# Shaping an antibody against Cryptochrome DASH

A tyrosine on a β-strand marks the site studied here, on the photolyase/cryptochrome alpha/beta domain of Cryptochrome DASH from Synechocystis sp. The binder is an antibody Fv. All structures and binding effects described here are computed, not measured.

Target sequence: PTVLVWFRNDLRLHDHEPLHRALKSGLAITAVYCYDPRQFAQTHQGFAKTGPWRSNFLQQSVQNLAESLQKVGNKLLVTTGLPEQVIPQIAKQINAKTIYYHREVTQEELDVERNLVKQLTILGIEAKGYWGSTL

Starting design: VH: QVQLVQSGAEVKKPGASVKVSCKASGYTFTKQYIHWVRQAPGQGLEWMGYIDPEVNLTKYNEKFKGKATMTSDTSASTAYMELSSLRSDDTAVYYCARLEFPKIYVDYWGQGTTVTVSS VL: DIVMTQSPSTLSASVGDRVTITCKASQSIYSALAWYQQKPGKAPKLLISDASYLQSGVPSRFSGSGSGTEFTLTISSLQPDDFATYFCQQYLDSSWTFGQGTKLEIK

The two are predicted to dock like this:
Amino acid sequence: PTVLVWFRNDLRLHDHEPLHRALKSGLAITAVYCYDPRQFAQTHQGFAKTGPWRSNFLQQSVQNLAESLQKVGNKLLVTTGLPEQVIPQIAKQINAKTIYYHREVTQEELDVERNLVKQLTILGIEAKGYWGSTL
Amino acid sequence: QVQLVQSGAEVKKPGASVKVSCKASGYTFTKQYIHWVRQAPGQGLEWMGYIDPEVNLTKYNEKFKGKATMTSDTSASTAYMELSSLRSDDTAVYYCARLEFPKIYVDYWGQGTTVTVSS
Amino acid sequence: DIVMTQSPSTLSASVGDRVTITCKASQSIYSALAWYQQKPGKAPKLLISDASYLQSGVPSRFSGSGSGTEFTLTISSLQPDDFATYFCQQYLDSSWTFGQGTKLEIK
């Protein structure tokens, strides 16, 4: 059995509640980040072609997260696509029991969470969303 | 300097299988996805699926589930796509293409492998 | 699946002409659209990503525009090297789809 930690805008290990909870499960952890083209495409015009400052910042943040995970013997799976489709598919393929993730607050991210949870429910996979440190 | 070099043309009879290779060079093979795309004679491009070589995770276009099997050999920096139970309408050119993160589209294509299925 | 429809299917034009090719998506794909050029016997070549972002080494006579459901590829002054087939492709979701292609022929 394994569990999946879905990194979103929380691209760091410090005070990462979903990762902390996944570690307490005692199960093998697969960490994943998904580049969502909706978010990428919507901001591309404002961030210049070839790497606007925010696009470069995101790339660097994902790379830093991957390096931090590697230092503790884990890997960051990097993928692209609609997270509400791709994350459940990956979870099914690796036989994950539970998906741990940080809850977001914007309507767009809440819609993604709702659709993701719907897909996970169909697959019989548990979804555990966490707010920052505490609500 | 990124290159994707595919195996040579194949001629097969219906019912046979074929395995196309795609050897990558000029980048870290395990860090990027390989997509497979086919093009039937005189037709457009059709996405078949992808493989993440680092963890061997795959996604297939539903049309090709059960027909195509995508694998990779990280020690050889090579992706493979096997087609089973070939039919004449599997005659096509098959391309591999690299998706580089954080780009979210393919940027390098192999030269294509022609597979001809005829009785 | 997101259906990508190109028009026209075939376009005849002369060197120096301005040509425009249209690609329509069956639902919004935001700006997650690429344009490819393909010559006979060759692999596709990426021209434009993110609907309007010109790739390195692609001549400036090529441009792309649009968002949502309707996109265009424009060649401002057609050159002999530009006679080829052009495809659009959406990469919004992980199940990519391509337009059926537009063959640009010399008149």

Binder residues are labelled VH or VL and numbered sequentially along each chain. The starting design is the first running best.

## Round 1: VH p.Val55Ile, p.Phe101Val and p.Lys103Arg

VH Val55 touches target Leu77, VH Phe101 lies against target Tyr35, Val78, Thr79 and Thr80, and VH Lys103 has no stable partner. What is the net effect of these substitutions?

Result: A large predicted loss in binding. The variant cannot be placed reliably on the target, and no single substitution can be blamed.

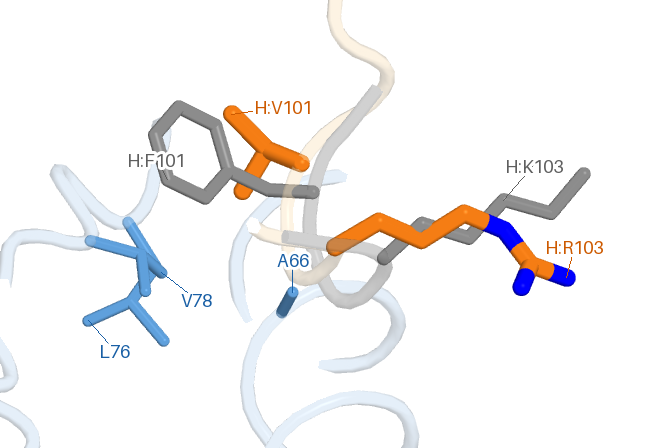
VH p.Phe101Val and p.Lys103Arg, with old side chains gray, new ones orange, and target Ala66, Leu76 and Val78 blue. Dashes in these pictures mark polar contacts in a single prediction; the discussion ignores those that don't recur across predictions.

## Round 2: VL p.Ser31Asp

VL Ser31, in CDR-L1, grazes target Ala41. Is aspartate positive, negative or null for affinity?

Result: Strongly negative, by prediction. No dependable binding arrangement emerges, perhaps because this edge tolerates a charge poorly.

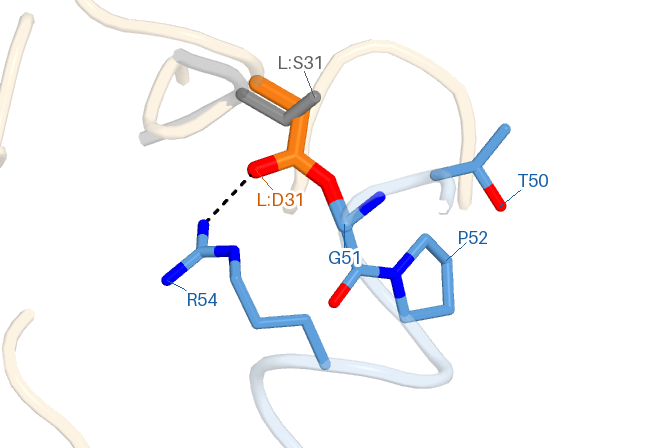
VL p.Ser31Asp with target Thr50, Pro52 and Arg54.

## Round 3: VL p.Tyr53Trp

VL Tyr53, in CDR-L2, brushes target His44 and Thr50. How does a larger ring affect complex formation?

Result: Complex formation is predicted to be disfavoured. The antibody's placement is uncertain, so contacts offer no explanation.

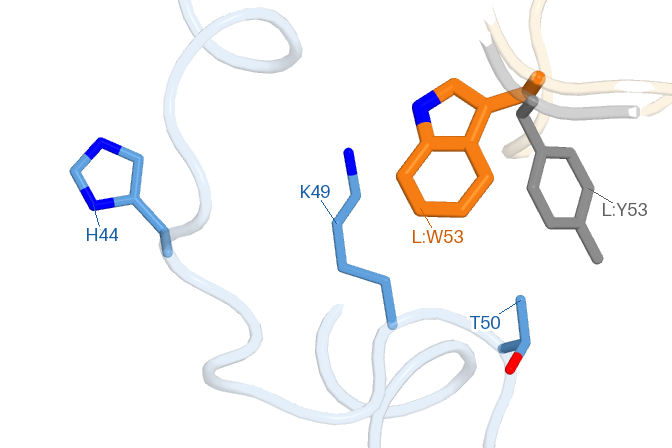
VL p.Tyr53Trp with target His44, Lys49 and Thr50.

## Round 4: VL p.Asp93Gln

VL Asp93, in CDR-L3, rests against target Leu82. What is the net effect of a neutral amide?

Result: A large predicted loss in binding, with no settled complex. Glutamine's extra length may fit poorly.

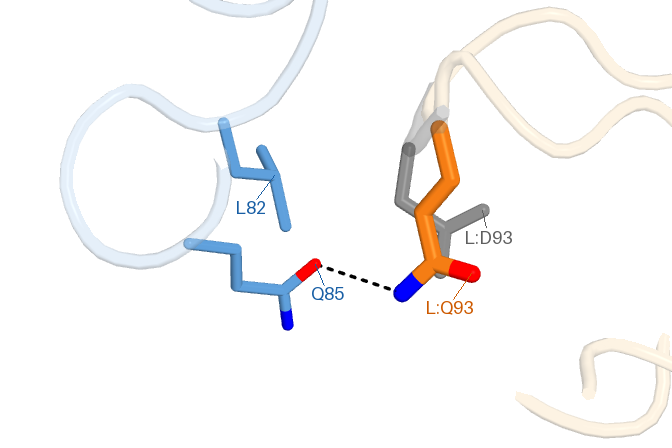
VL p.Asp93Gln with target Leu82 and Gln85.

## Round 5: VL p.Leu92Ala

VL Leu92, in CDR-L3, nestles against target Pro37, Arg38 and Leu82. Is alanine positive, negative or null?

Result: Strongly negative for predicted affinity. The fit becomes unreliable, probably because a methyl group cannot cover this patch.

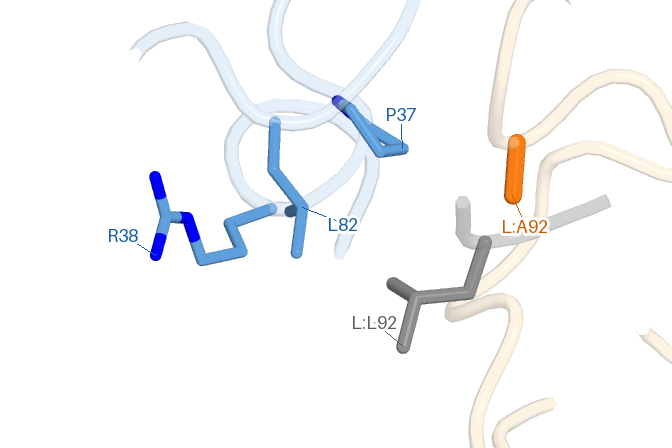
VL p.Leu92Ala with target Pro37, Arg38 and Leu82.

## Round 6: VH p.Glu54Gln

VH Glu54, in CDR-H2, lies against target Lys75. How does removing its charge affect complex formation?

Result: Complex formation is predicted to be favoured, and this becomes the running best. The glutamine only skims target Lys75, Leu76 and Leu77. Even beside a lysine, an amide may be cheaper to withdraw from water than a carboxylate.

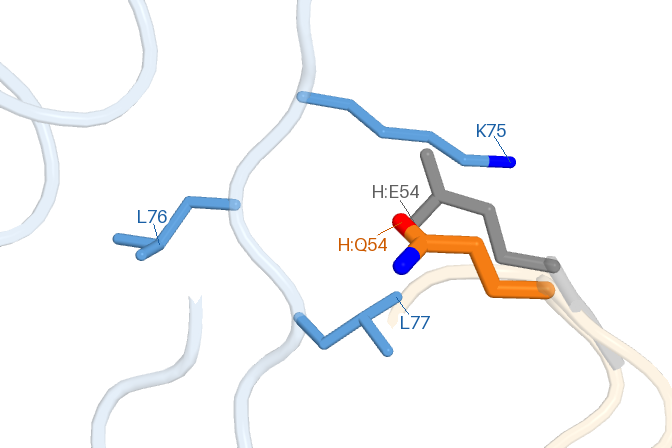
VH p.Glu54Gln with target Lys75, Leu76 and Leu77.

## Round 7: VL p.Leu92Trp

VL Leu92 now contacts target Arg38 and Leu82. What is the net effect of more bulk?

Result: A large predicted loss in binding, without a trustworthy placement. Since alanine also fares badly, the patch seems to suit leucine's intermediate size.

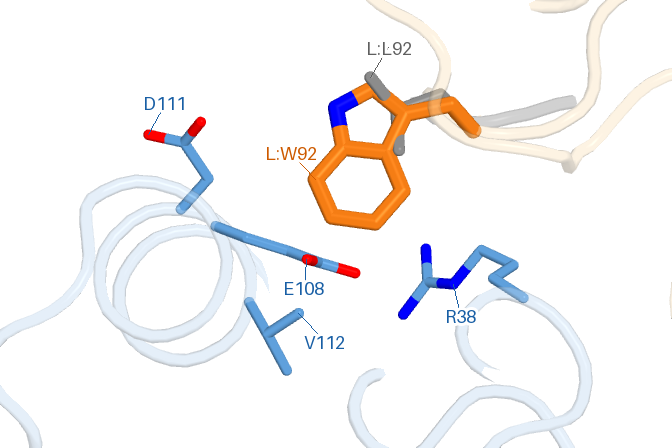
VL p.Leu92Trp with target Arg38, Glu108, Asp111 and Val112.

## Round 8: VH p.Phe101Val, p.Lys103Arg and p.Ile104Ser

In CDR-H3, VH Phe101 covers target Tyr35 and Val78 to Thr80, VH Lys103 lacks a lasting contact, and VH Ile104 meets target Tyr35, Pro37 and Thr80. Is this set positive, negative or null?

Result: Strongly negative for predicted affinity. The complex is poorly defined, and the individual effects cannot be separated.

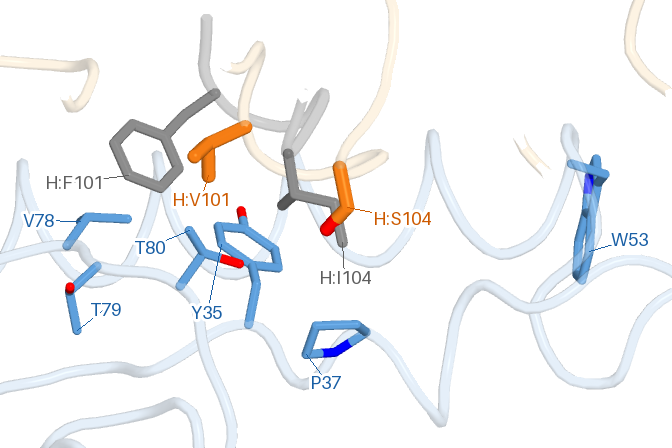
VH p.Phe101Val and p.Ile104Ser with target Tyr35, Pro37 and Val78 to Thr80.

## Round 9: VH p.Phe101Val

VH Phe101 spans target Tyr35 and Val78 to Thr80. How does valine alone affect complex formation?

Result: Complex formation is predicted to be strongly disfavoured, with no clear binding arrangement. With its present neighbours, the loop appears to need the ring.

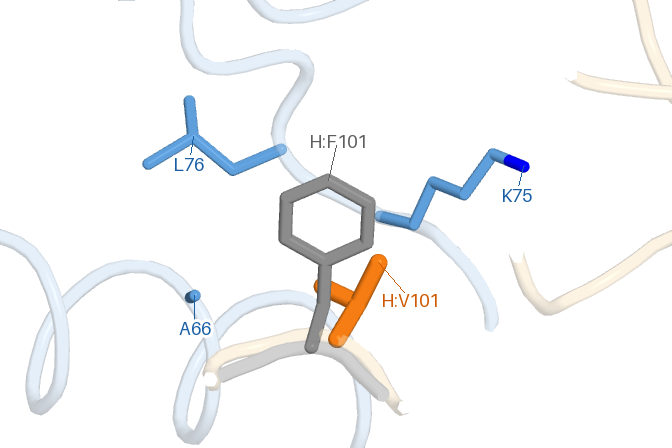
VH p.Phe101Val with target Ala66, Lys75 and Leu76.

## Round 10: VL p.Asp93Ser

VL Asp93 still touches target Leu82. What is the net effect of serine?

Result: No net effect is predicted, so aspartate stays. Serine holds no lasting contact, while VH Pro102 gains one with target Ser55. The negative charge seems dispensable.

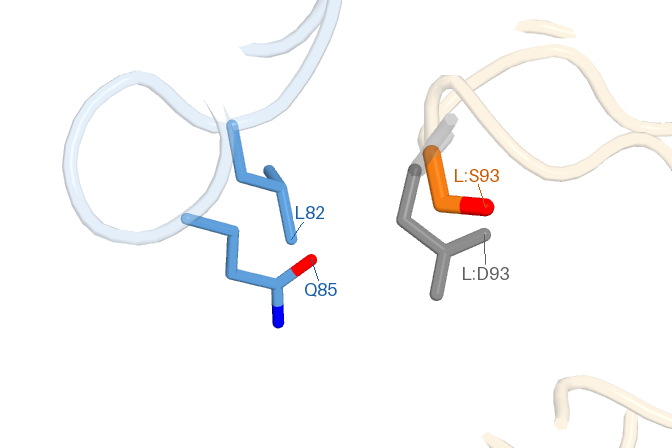
VL p.Asp93Ser with target Leu82 and Gln85.

## Round 11: VH p.Lys59Thr

VH Lys59, in CDR-H2, leans on target Gln89 and hydrogen-bonds to it. Is threonine positive, negative or null?

Result: Null for predicted affinity, so lysine stays. Threonine only grazes target Gln89 and Gln93, and VH Leu57 loses target Ile90 and Gln93. New contacts may compensate, including a hydrogen bond from the VH Pro102 backbone to target Trp53.

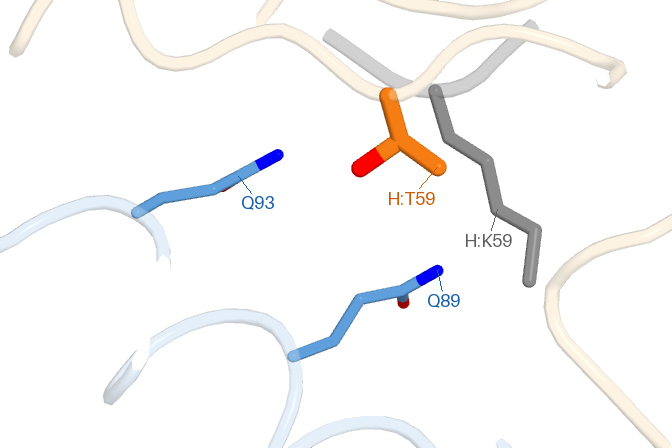
VH p.Lys59Thr with target Gln89 and Gln93.

## Round 12: VH p.Lys31Ser, VH p.Ile104Ala and VL p.Asp93Ser

VH Lys31 has no regular partner, VH Ile104 meets target Tyr35, Pro37 and Thr80, and VL Asp93 touches target Leu82. How does shrinking them all affect complex formation?

Result: Complex formation is predicted to be strongly disfavoured, and the placement is doubtful. The VL substitution is neutral alone, which suggests that the VH changes or the combination are responsible.

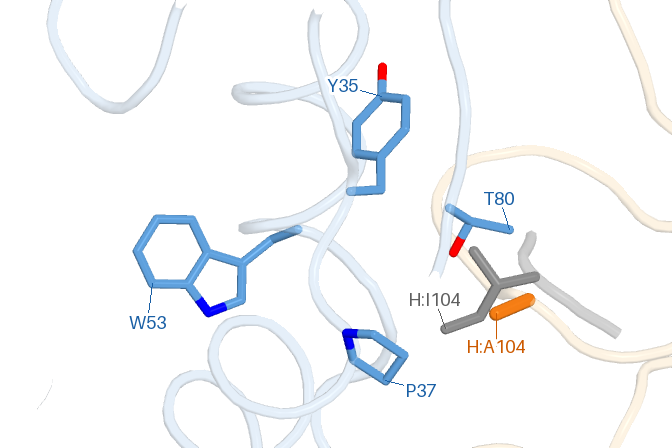
VH p.Ile104Ala with target Tyr35, Pro37, Trp53 and Thr80.

## Round 13: VH p.Val55Ile, VH p.Phe101Val and VL p.Asp93Ser

VH Val55 touches target Leu77, VH Phe101 covers target Tyr35 and Val78 to Thr80, and VL Asp93 meets target Leu82. What is the net effect?

Result: A large predicted loss in binding, with no dependable complex. Round 9 suggests that losing the ring is enough to explain it.

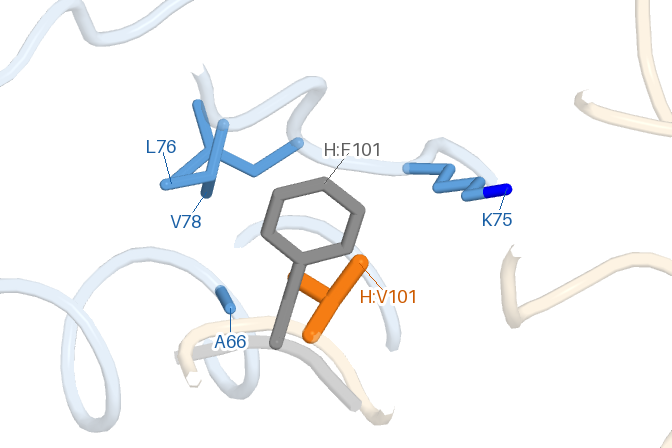
VH p.Phe101Val with target Ala66, Lys75, Leu76 and Val78.

## Round 14: VH p.Leu57Ser

VH Leu57, in CDR-H2, sits against Ile90 and Gln93 on a target helix. Is serine positive, negative or null?

Result: Strongly negative for predicted affinity. The antibody finds no secure position, plausibly because a small polar group cannot replace leucine's hydrophobic surface.

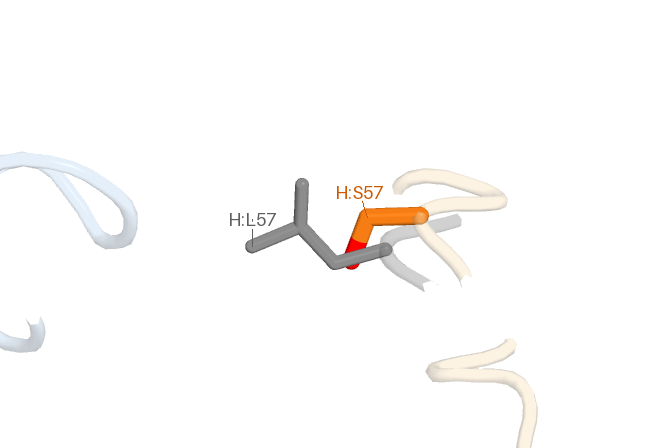
Close-up of VH p.Leu57Ser.

## Round 15: VH p.Tyr33Gln, p.Val55Ile and p.Ile104Gly

VH Tyr33, in CDR-H1, hydrogen-bonds to target Thr79 and the backbone of target Val78. VH Val55 touches target Leu77, and VH Ile104 meets target Tyr35, Pro37 and Thr80. How does complex formation respond?

Result: Complex formation is predicted to be favoured, and all three substitutions enter the running best. VH Ile55 keeps target Leu77, while VH Gln33 and Gly104 merely brush target Thr79 and Thr80, respectively.

Elsewhere, VH Gln54 hydrogen-bonds to the target Leu76 backbone, the VH Phe101 backbone bonds to target Gln59, and VH Pro102 reaches target Phe40. The loops may be settling differently, though no substitution earns the credit alone.

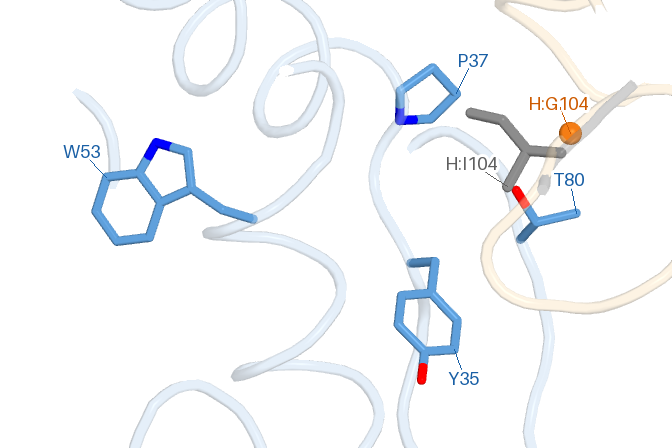
VH p.Ile104Gly with target Tyr35, Pro37, Trp53 and Thr80.

## Round 16: VH p.Gly104Leu

VH Gly104 scarcely reaches target Thr80. What is the net effect of a hydrophobic side chain?

Result: No net effect is predicted, so glycine stays. Leucine contacts target Tyr35 and Pro37, while VH Pro102 trades target Phe40 for Ser55. Gains and losses may cancel.

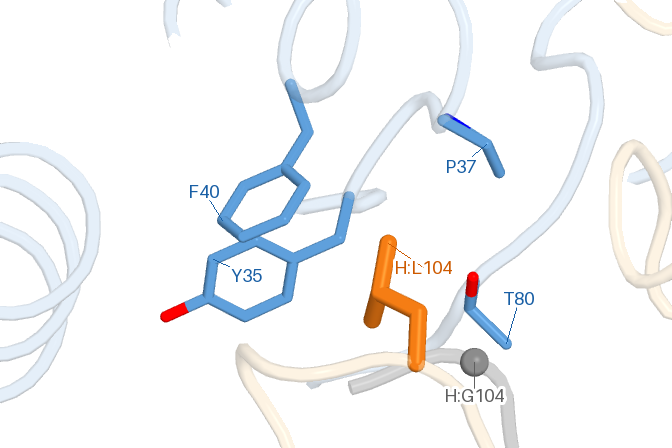
VH p.Gly104Leu with target Tyr35, Pro37, Phe40 and Thr80.

## Round 17: VH p.Phe101Val

VH Phe101 covers target Tyr35 and Val78 to Thr80, and its backbone bonds to target Gln59. Is valine positive, negative or null?

Result: Positive for predicted affinity, giving a new running best. Valine keeps target Tyr35, Val78 and Thr79. VH Thr58 and Lys59 gain contacts with target Gln89, and VH Gln54 exchanges its bond to target Leu76 for contact with Leu77, while VH Pro102 loses target Phe40.

This reverses round 9, and the backgrounds differ only by the round 15 substitutions. Together, those may let a smaller residue sit well here.

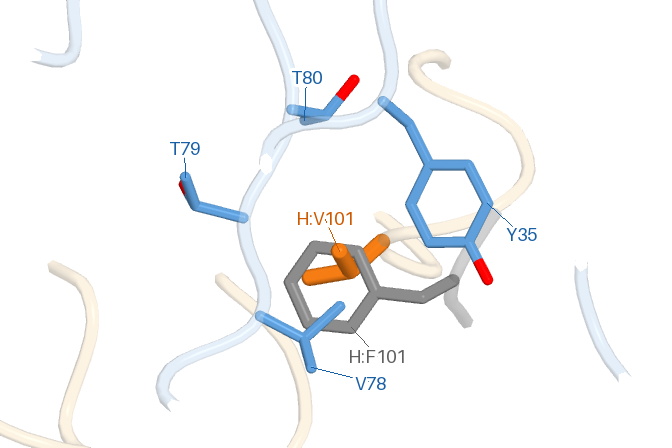
VH p.Phe101Val with target Tyr35, Val78, Thr79 and Thr80.

## Round 18: VH p.Gly104Ser

VH Gly104 still skims target Thr80. How does adding a hydroxyl side chain affect complex formation?

Result: Complex formation is predicted to be about unchanged, so glycine stays. Serine hydrogen-bonds to target Thr80, and VL Asp50 and Ser52 bond to target His44. VH Ili55 loses target Leu77, possibly offsetting these gains.

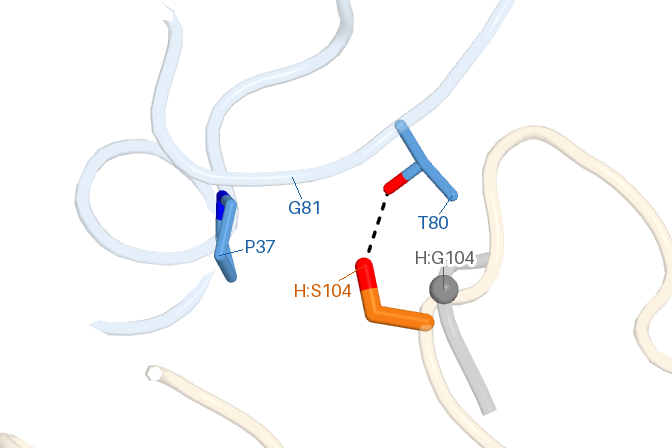
VH p.Gly104Ser with target Pro37, Thr80 and Gly81.

## What this target wants from a binder

The best design, from round 17, carries VH p.Tyr33Gln, p.Glu54Gln, p.Val55Ile, p.Phe101Val and p.Ile104Gly. It is predicted to bind far better than the start, with a confidently modelled interface.

Final design: VH: QVQLVQSGAEVKKPGASVKVSCKASGYTFTKQQIHWVRQAPGQGLEWMGYIDPQINLTKYNEKFKGKATMTSDTSASTAYMELSSLRSDDTAVYYCARLEVPKGYVDYWGQGTTVTVSS VL: DIVMTQSPSTLSASVGDRVTITCKASQSIYSALAWYQQKPGKAPKLLISDASYLQSGVPSRFSGSGSGTEFTLTISSLQPDDFATYFCQQYLDSSWTFGQGTKLEIK

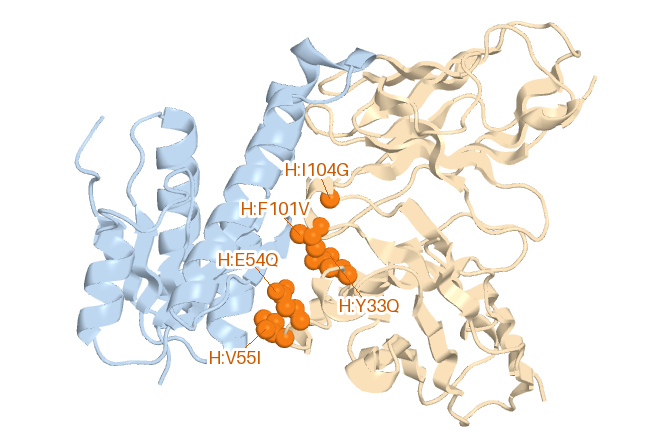
The final complex, with the target pale blue, the binder pale orange and side chains that differ from the start as orange spheres.

The predictions favour moderately sized hydrophobic side chains at the main contacts. VL Leu92 covers target Pro37, Arg38 and Leu82, and VH Leu57 meets target Ile90 and Gln93. VH Val101 and Pro102 sit against target Tyr35, while VH Ile55 touches target Leu77.

Polar groups complete the modelled interface. Neutral glutamine is preferred to glutamate at VH 54. VH Gln33 hydrogen-bonds to target Thr79, the CDR-H2 backbone to target Gln89 and Gln93, and VL Asp93 and Ser94 to target Gln85. In the later designs glycine suffices at VH 104, where neither leucine nor serine adds predicted affinity.

The predictions argue against alanine or tryptophan at VL 92, serine at VH 57, aspartate at VL 31, tryptophan at VL 53 and glutamine at VL 93. They favour valine at VH 101 only in the design that also carries VH Gln33, Ile55 and Gly104, so these positions are best chosen together.